Designing a minibinder against a BrnT family toxin

The surface this binder covers combines exposed strands, an adjoining loop and the helix near the end of the target chain, mixing hydrophobic side chains with acidic ones. The target is a BrnT family toxin from Marispirochaeta, possibly a single domain of it, and the binder is a helical protein of 94 residues.

Target sequence: MEIIWDSKKNRANLKKHGISFEEASDLFKAPNGLILELYDFEHSIEEDRIISIGPILRGTIVVVSVERDDGNTISIISARFATKKEQTLYSEEIARISHE

Starting binder sequence: SLEEFFVVNRAITRASARLFNAQKRGPVSRAEVRRILEDALEEVSREMGVEVRNEFYRRKIVELFEEVAERVARGELEGLAYEIARGLRAIFQQ

The predicted pose of the binder on its target:
Amino acid sequence: MEIIWDSKKNRANLKKHGISFEEASDLFKAPNGLILELYDFEHSIEEDRIISIGPILRGTIVVVSVERDDGNTISIISARFATKKEQTLYSEEIARISHE
Amino acid sequence: SLEEFFVVNRAITRASARLFNAQKRGPVSRAEVRRILEDALEEVSREMGVEVRNEFYRRKIVELFEEVAERVARGELEGLAYEIARGLRAIFQQ
């Protein structure tokens, strides 16, 4: 799997959200797959958009990406830290399942 | 299990993309909807090395995805991704 991005979008994302796409890409490098994925039906008009929620070193993040080349390429569009509500949702999903 | 949940979450996301794109080209039969999900489950299980063996979970996952397909066919997309996540959680809490 290859992870790519537009350099202008990366710089804008860093300025706006305080996180670079380099750092956000760490989400996809975790071998155990602790990513909550959502298919973005509402915005997958020309390309498949995936919303991924999961951990990096600095906290829980939300990454919007476009999948290309039959899923072999991920293009990061935006990345931000999860809101408290989103972090709670993610934590409850993982904690509840982990107790089973 | 936690591993099974992540397999299914990734598989249903992949299946959703395929379903949504297939429906852009025309109606998708119930048999094709099921095939799309089952193919994705097999692919993701192989990639992650975890098989979803519980027949109850598999049946419930198929029922959930068939419902998703009907919602997509009717254009009822608002909040659907989150409804899928909630549905999967409910299945794995049983």

All structures and changes in binding described here come from computation, with nothing measured in the laboratory. Each trial makes substitutions in the binder and is compared with the parent sequence, meaning the best design up to that point.

Trial 1. What happens with A17M in helix 1 and L77M in a binder loop? Prediction: The pair is about neutral for binding. The binder's Ala17 rests against the target's Tyr39, and methionine keeps that contact while reaching the target's Asp48. At binder position 77, methionine meets the target's Phe41 just as leucine does. Both sites seem to have room for a flexible, nonpolar side chain without profiting from it. The parent sequence stays.

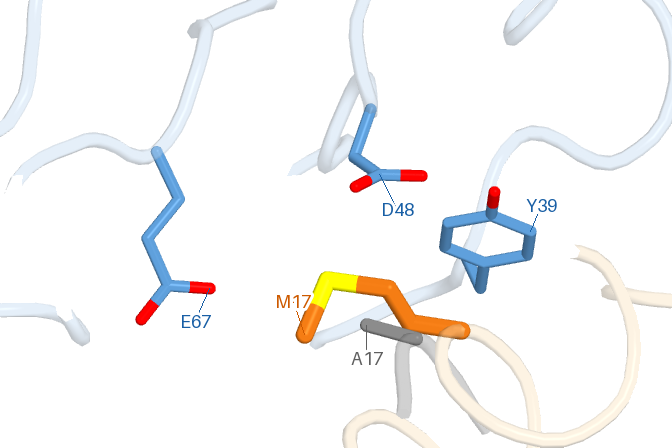
A17M near the target's Tyr39, Asp48 and Glu67, with the old side chain in gray, the new one in orange and target residues in blue. Throughout, dashed lines are the polar contacts of just the one model drawn; some don't hold up in repeat predictions, and the text doesn't count them.

Trial 2. How does the binder fare with F5V in helix 1 and R89L in helix 4? Prediction: Binding is expected to be far weaker, and the pair is dropped. In the parent, Phe5 covers the target's Leu36 and Ile97, while Arg89 forms a salt bridge with the target's Glu93. The variant cannot be placed reliably on the target, so its contacts are unknown. Shrinking the aromatic side chain may remove needed packing, but the two substitutions cannot be separated here.

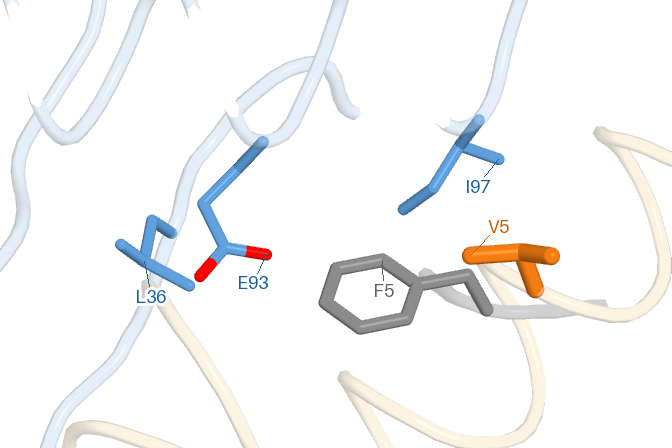
F5V overlaid on the parent's pose, with the target's Leu36, Glu93 and Ile97.

Trial 3. What does A17M do alone? Prediction: Modelled binding is essentially unchanged. Methionine again retains the target's Tyr39 and extends to its Asp48. A nonpolar side chain has little to offer a carboxylate, which may be why the added contact brings no benefit. Alanine is retained.

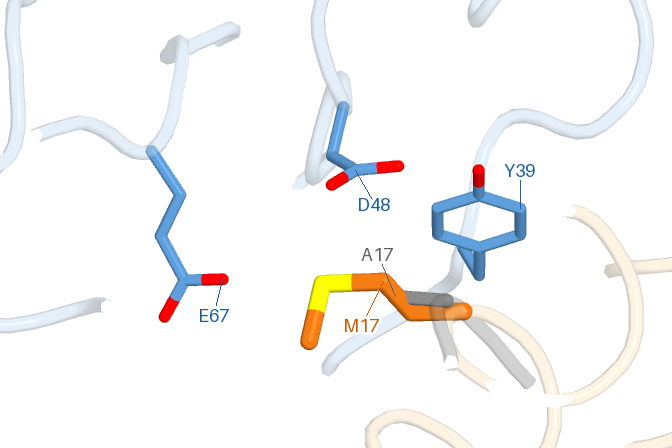
A17M with the target's Tyr39, Asp48 and Glu67.

Trial 4. What follows from A81G and G87K, both in helix 4? Prediction: The pair is predicted to boost binding, and both substitutions enter the parent sequence. Binder position 81 only grazes the target's Leu38, Tyr39 and Phe41 before and after, and position 87 has no persistent contact either way. Nearby, however, the binder's Glu78 now meets the target's Glu42, and its Tyr82 lies against the target's Glu86 and hydrogen-bonds to it. Losing a methyl group may let the helix settle differently, or lysine may stabilize it better than glycine does. Neither substitution can take the credit alone.

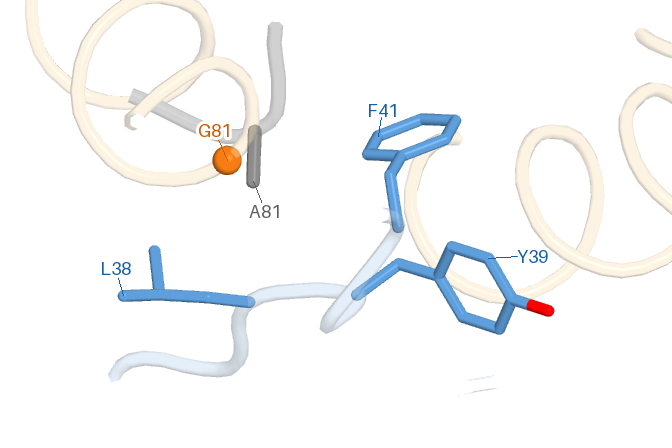
A81G with the target's Leu38, Tyr39 and Phe41.

Trial 5. What is the effect of F20L in helix 1 with Y82L in helix 4? Prediction: The computed effect on binding is negative, so neither is kept. The binder's Phe20 lies against the target's Tyr39, Phe41 and Ser44, and leucine loses Phe41. The binder's Tyr82 spans the target's Leu38, Glu86 and Leu89, whereas leucine reaches only Leu89 and has no hydroxyl to offer Glu86. Hydrogen bonds from the binder's Asn21 to the target's Asp48, and from its Lys24 to the target's Ser44 backbone, also disappear. The reach of one or both rings probably matters.

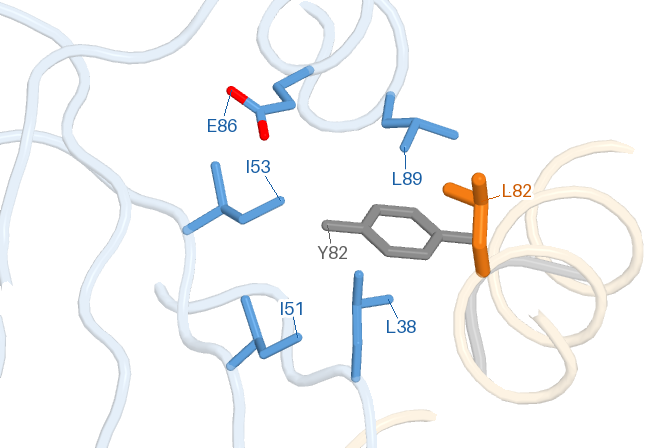
Y82L with the target's Leu38, Ile51, Ile53, Glu86 and Leu89.

Trial 6. How does A17D in helix 1 compare with the parent? Prediction: It is predicted to be strongly deleterious and is discarded. Alanine sits against the target's Tyr39, but the aspartate variant has no dependable modelled position. Since the larger methionine is tolerated, charge is a likelier cause than size. A carboxylate here would be partly shielded from water and close to the target's acidic Asp48.

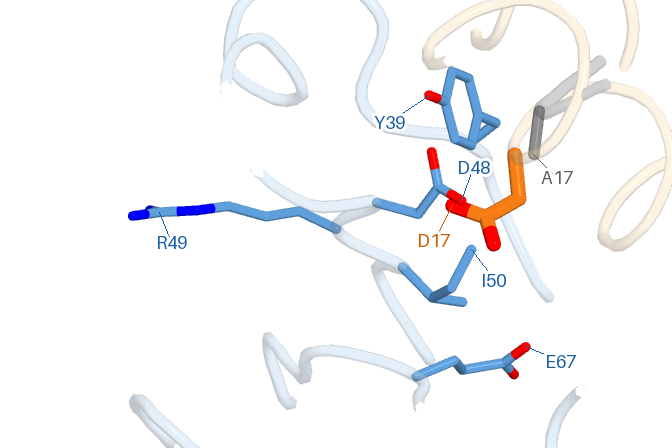
A17D overlaid on the parent's pose, with the target's Tyr39, Asp48, Arg49, Ile50 and Glu67.

Trial 7. What comes of R89I in helix 4? Prediction: Predicted binding is stronger, and isoleucine joins the parent sequence. In the outgoing parent, arginine forms salt bridges with the target's Glu92 and Glu93 but also lies near its positively charged Arg96. Isoleucine gives up those charge interactions and nestles against the target's Leu89, Glu93 and Ile94. The binder's Phe5, Tyr82 and Phe92 also gain the target's Ile94, Ile53 and Ile97 respectively, although Tyr82 loses the target's Leu89. Hydrophobic packing appears to be worth more here than the salt bridges. Leucine in trial 2 came with F5V, so that result does not rule out nonpolar residues at this site.

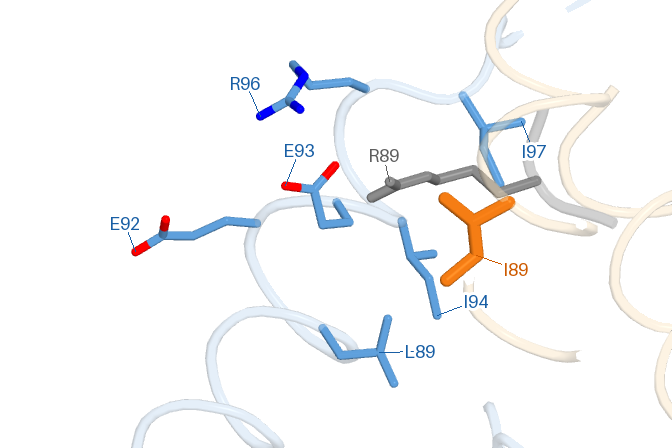
R89I with the target's Leu89, Glu92, Glu93, Ile94, Arg96 and Ile97.

Trial 8. How does the interface respond to L80Q in helix 4? Prediction: The substitution is predicted to diminish binding sharply, so leucine stays. Leu80 is one of the nonpolar binder residues surrounding the target's Phe41. With glutamine, no trustworthy arrangement of the complex emerges. The likely cost is placing an amide, which needs hydrogen-bond partners, inside a hydrophobic cluster.

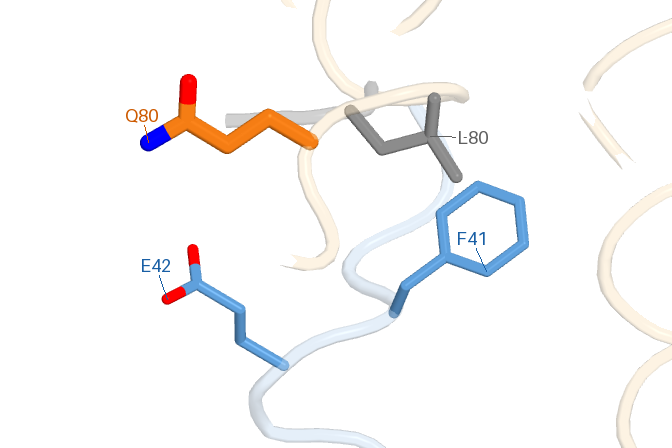
L80Q overlaid on the parent's pose, with the target's Phe41 and Glu42.

Trial 9. What does V72L in helix 3 change? Prediction: The variant is about level with the parent by the score and is not adopted. Valine and leucine both touch the target's Phe41, and the binder's Leu77 picks up a contact with the target's Glu42. This side of the cluster seems to accept a slightly larger aliphatic side chain.

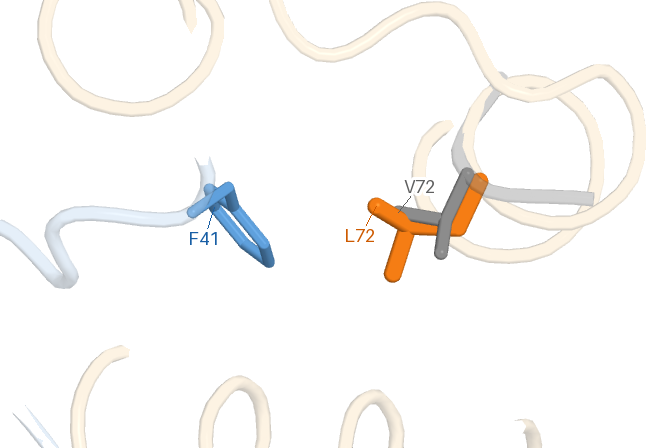
V72L with the target's Phe41.

Trial 10. What happens when N9R and S16E are combined in helix 1? Prediction: The predicted effect is strongly negative, and the parent stands. The binder's Asn9 hydrogen-bonds to the backbone of the target's Glu37, while arginine only brushes that residue despite their opposite charges. Glutamate at binder position 16 keeps serine's contacts with the target's Tyr39 and Phe41, but brings a charge against those rings. The binder's Phe5 also loses the target's Leu36 and Ile94, and its Phe6 loses the target's Leu34. Either substitution could be unseating the start of the helix.

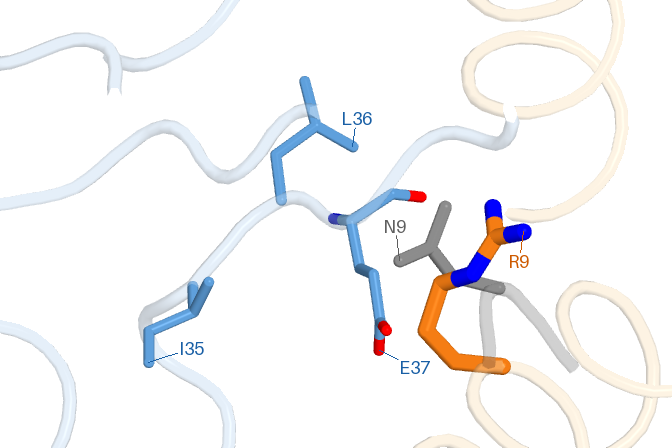
N9R with the target's Ile35, Leu36 and Glu37.

Trial 11. What about F6L in helix 1 with V72I in helix 3? Prediction: Computed binding hardly moves, and neither is carried forward. The binder's Phe6 touches the target's Leu34, Ile35 and Ile94, while leucine keeps only Leu34. Isoleucine at binder position 72 meets the target's Phe41 as valine does. Unless the two effects cancel, the full reach of Phe6 seems dispensable.

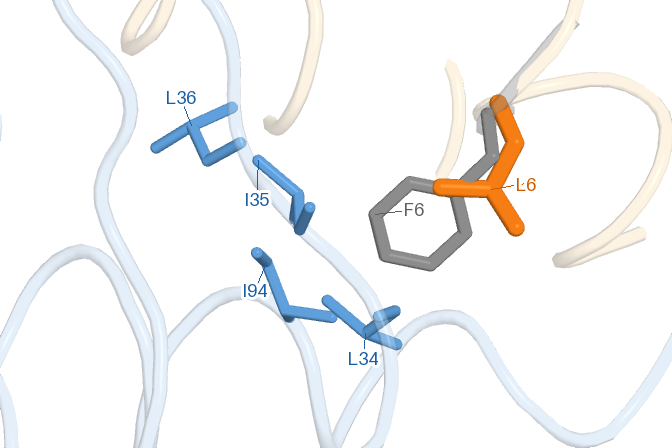
F6L with the target's Leu34, Ile35, Leu36 and Ile94.

Trial 12. How do E78R in the binder loop and R86F in helix 4 fare together? Prediction: The pair is predicted to be neutral, leaving the parent as it is. The binder's Glu78 lies against the target's Glu42, but arginine makes only glancing contact and forms no salt bridge. At binder position 86, phenylalanine rests on the target's Leu89, which arginine scarcely reaches. These may be peripheral contacts of little weight, or a loss and a gain that offset each other.

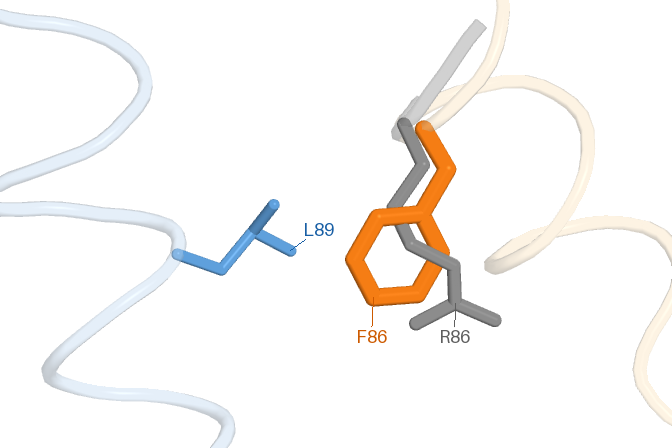
R86F with the target's Leu89.

Trial 13. What is the result of R10M in helix 1? Prediction: There is no clear change in predicted binding, and arginine remains. The binder's Arg10 forms a salt bridge with the target's Glu37, whereas methionine hardly reaches it. The bridge appears to contribute little, perhaps because water solvates both charges nearly as well when they are apart.

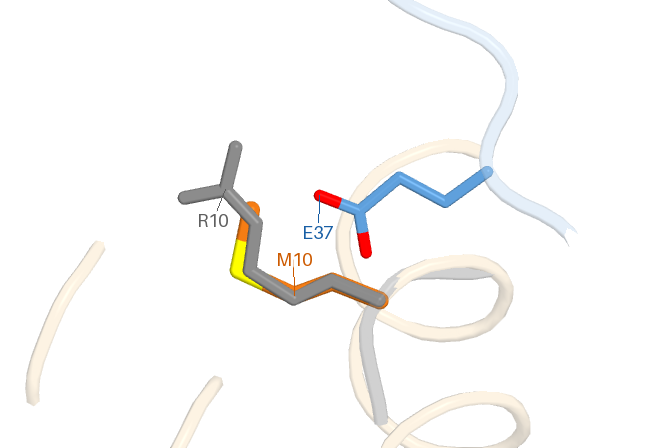
R10M with the target's Glu37.

Trial 14. What does F5Y do in helix 1? Prediction: The variant is inferior by the score and is set aside. Tyrosine touches the same target residues as phenylalanine: Leu36, Ile94 and Ile97. Further away, the binder's Gln93 loses its hydrogen bond to the backbone of the target's Glu93. The local contacts do not explain the decline, though a hydroxyl may be poorly accommodated in such nonpolar surroundings.

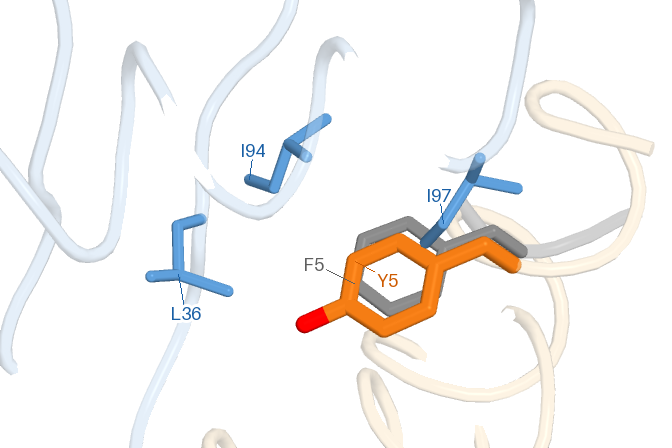
F5Y with the target's Leu36, Ile94 and Ile97.

Trial 15. What follows when N9Y in helix 1 is paired with E78R in the loop? Prediction: Modelled binding is much weaker, and both are rejected. Tyrosine preserves asparagine's hydrogen bond to the backbone of the target's Glu37 and adds contact with its Leu36, while the binder's Arg78 again only skims the target's Glu42. Yet the binder's Phe5 loses the target's Leu36 and Ile94, and its Phe6 loses the target's Ile35. Because E78R is part of a neutral pair in trial 12, suspicion falls on tyrosine, without proof. Phe5 loses the same partners in trial 10, suggesting that bulk at position 9 displaces it.

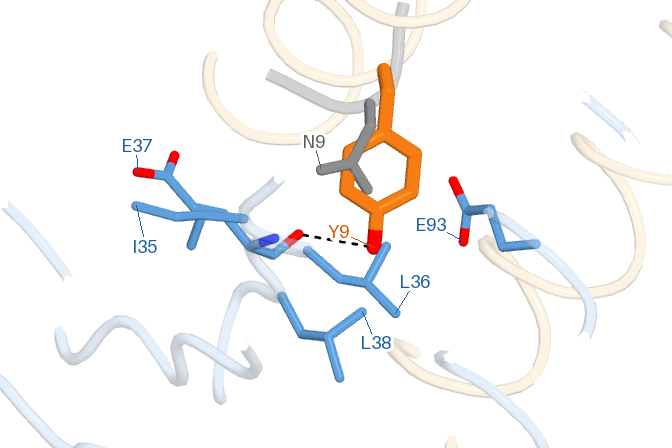
N9Y with the target's Ile35, Leu36, Glu37, Leu38 and Glu93.

Trial 16. How does the binder respond to F5V with K24M, at opposite ends of helix 1? Prediction: The pair is expected to diminish binding and is not kept. Of phenylalanine's target partners, valine retains Ile97 but loses Leu36 and Ile94, and the binder's Leu2 parts from the target's Ile97. Methionine cannot reproduce the hydrogen bonds from the binder's Lys24 to the backbone of the target's Ser44 and Ile45. New contacts, from the binder's Phe20 to the target's Ile45 and its Ile89 to the target's Ile97, apparently fail to compensate. Either end could be responsible.

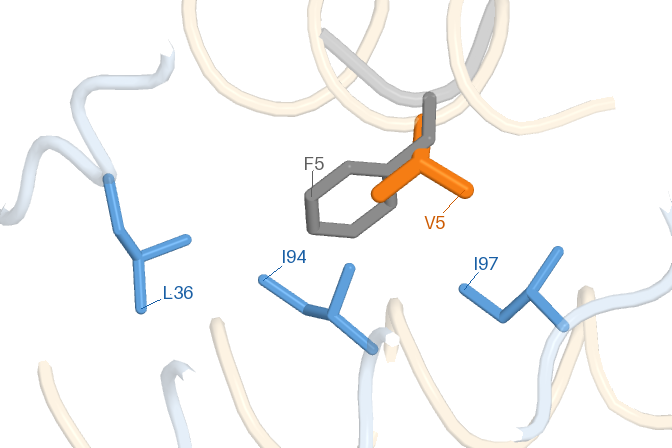
F5V with the target's Leu36, Ile94 and Ile97.

The best design overall comes from trial 7 and carries A81G, G87K and R89I. Its predicted binding is far stronger than that of the starting binder, and its interface is modelled with confidence.

Final binder sequence: SLEEFFVVNRAITRASARLFNAQKRGPVSRAEVRRILEDALEEVSREMGVEVRNEFYRRKIVELFEEVAERVARGELEGLGYEIARKLIAIFQQ

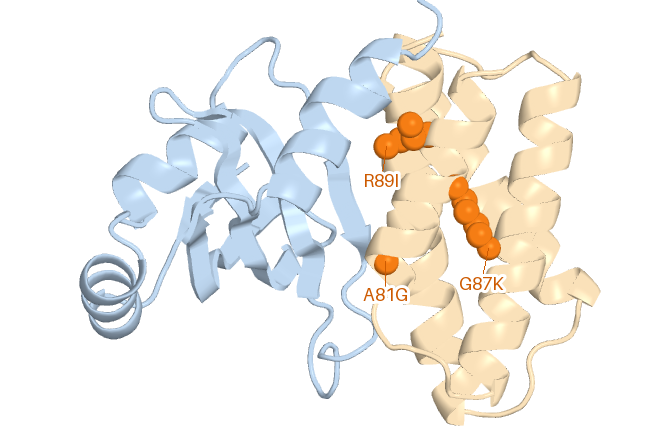
The whole final complex, with the target in pale blue, the binder in pale orange and side chains that differ from the start as orange spheres.

The predictions favor a binder that covers two hydrophobic areas of this target. One, formed by the target's Leu36, Leu89, Ile94 and Ile97, suits phenylalanine at binder position 5 and isoleucine at position 89. The other centers on the target's Tyr39 and Phe41, and suits leucine at binder position 80, an aliphatic residue at 72, and alanine or methionine at 17. Gly81 and Lys87 are favored as a pair. Evidence from paired substitutions also supports keeping the binder's Phe20 and Tyr82 rings, its small Ser16, and the hydrogen bonds from its Asn9 and Lys24 to the target backbone.

The predictions argue against aspartate at binder position 17, glutamine at 80, tyrosine at 5 and, less certainly, valine at 5 or bulky residues at 9. Although the target surface is rich in acidic residues, the salt bridges tested appear dispensable, and well-fitted nonpolar side chains are the better-supported choice.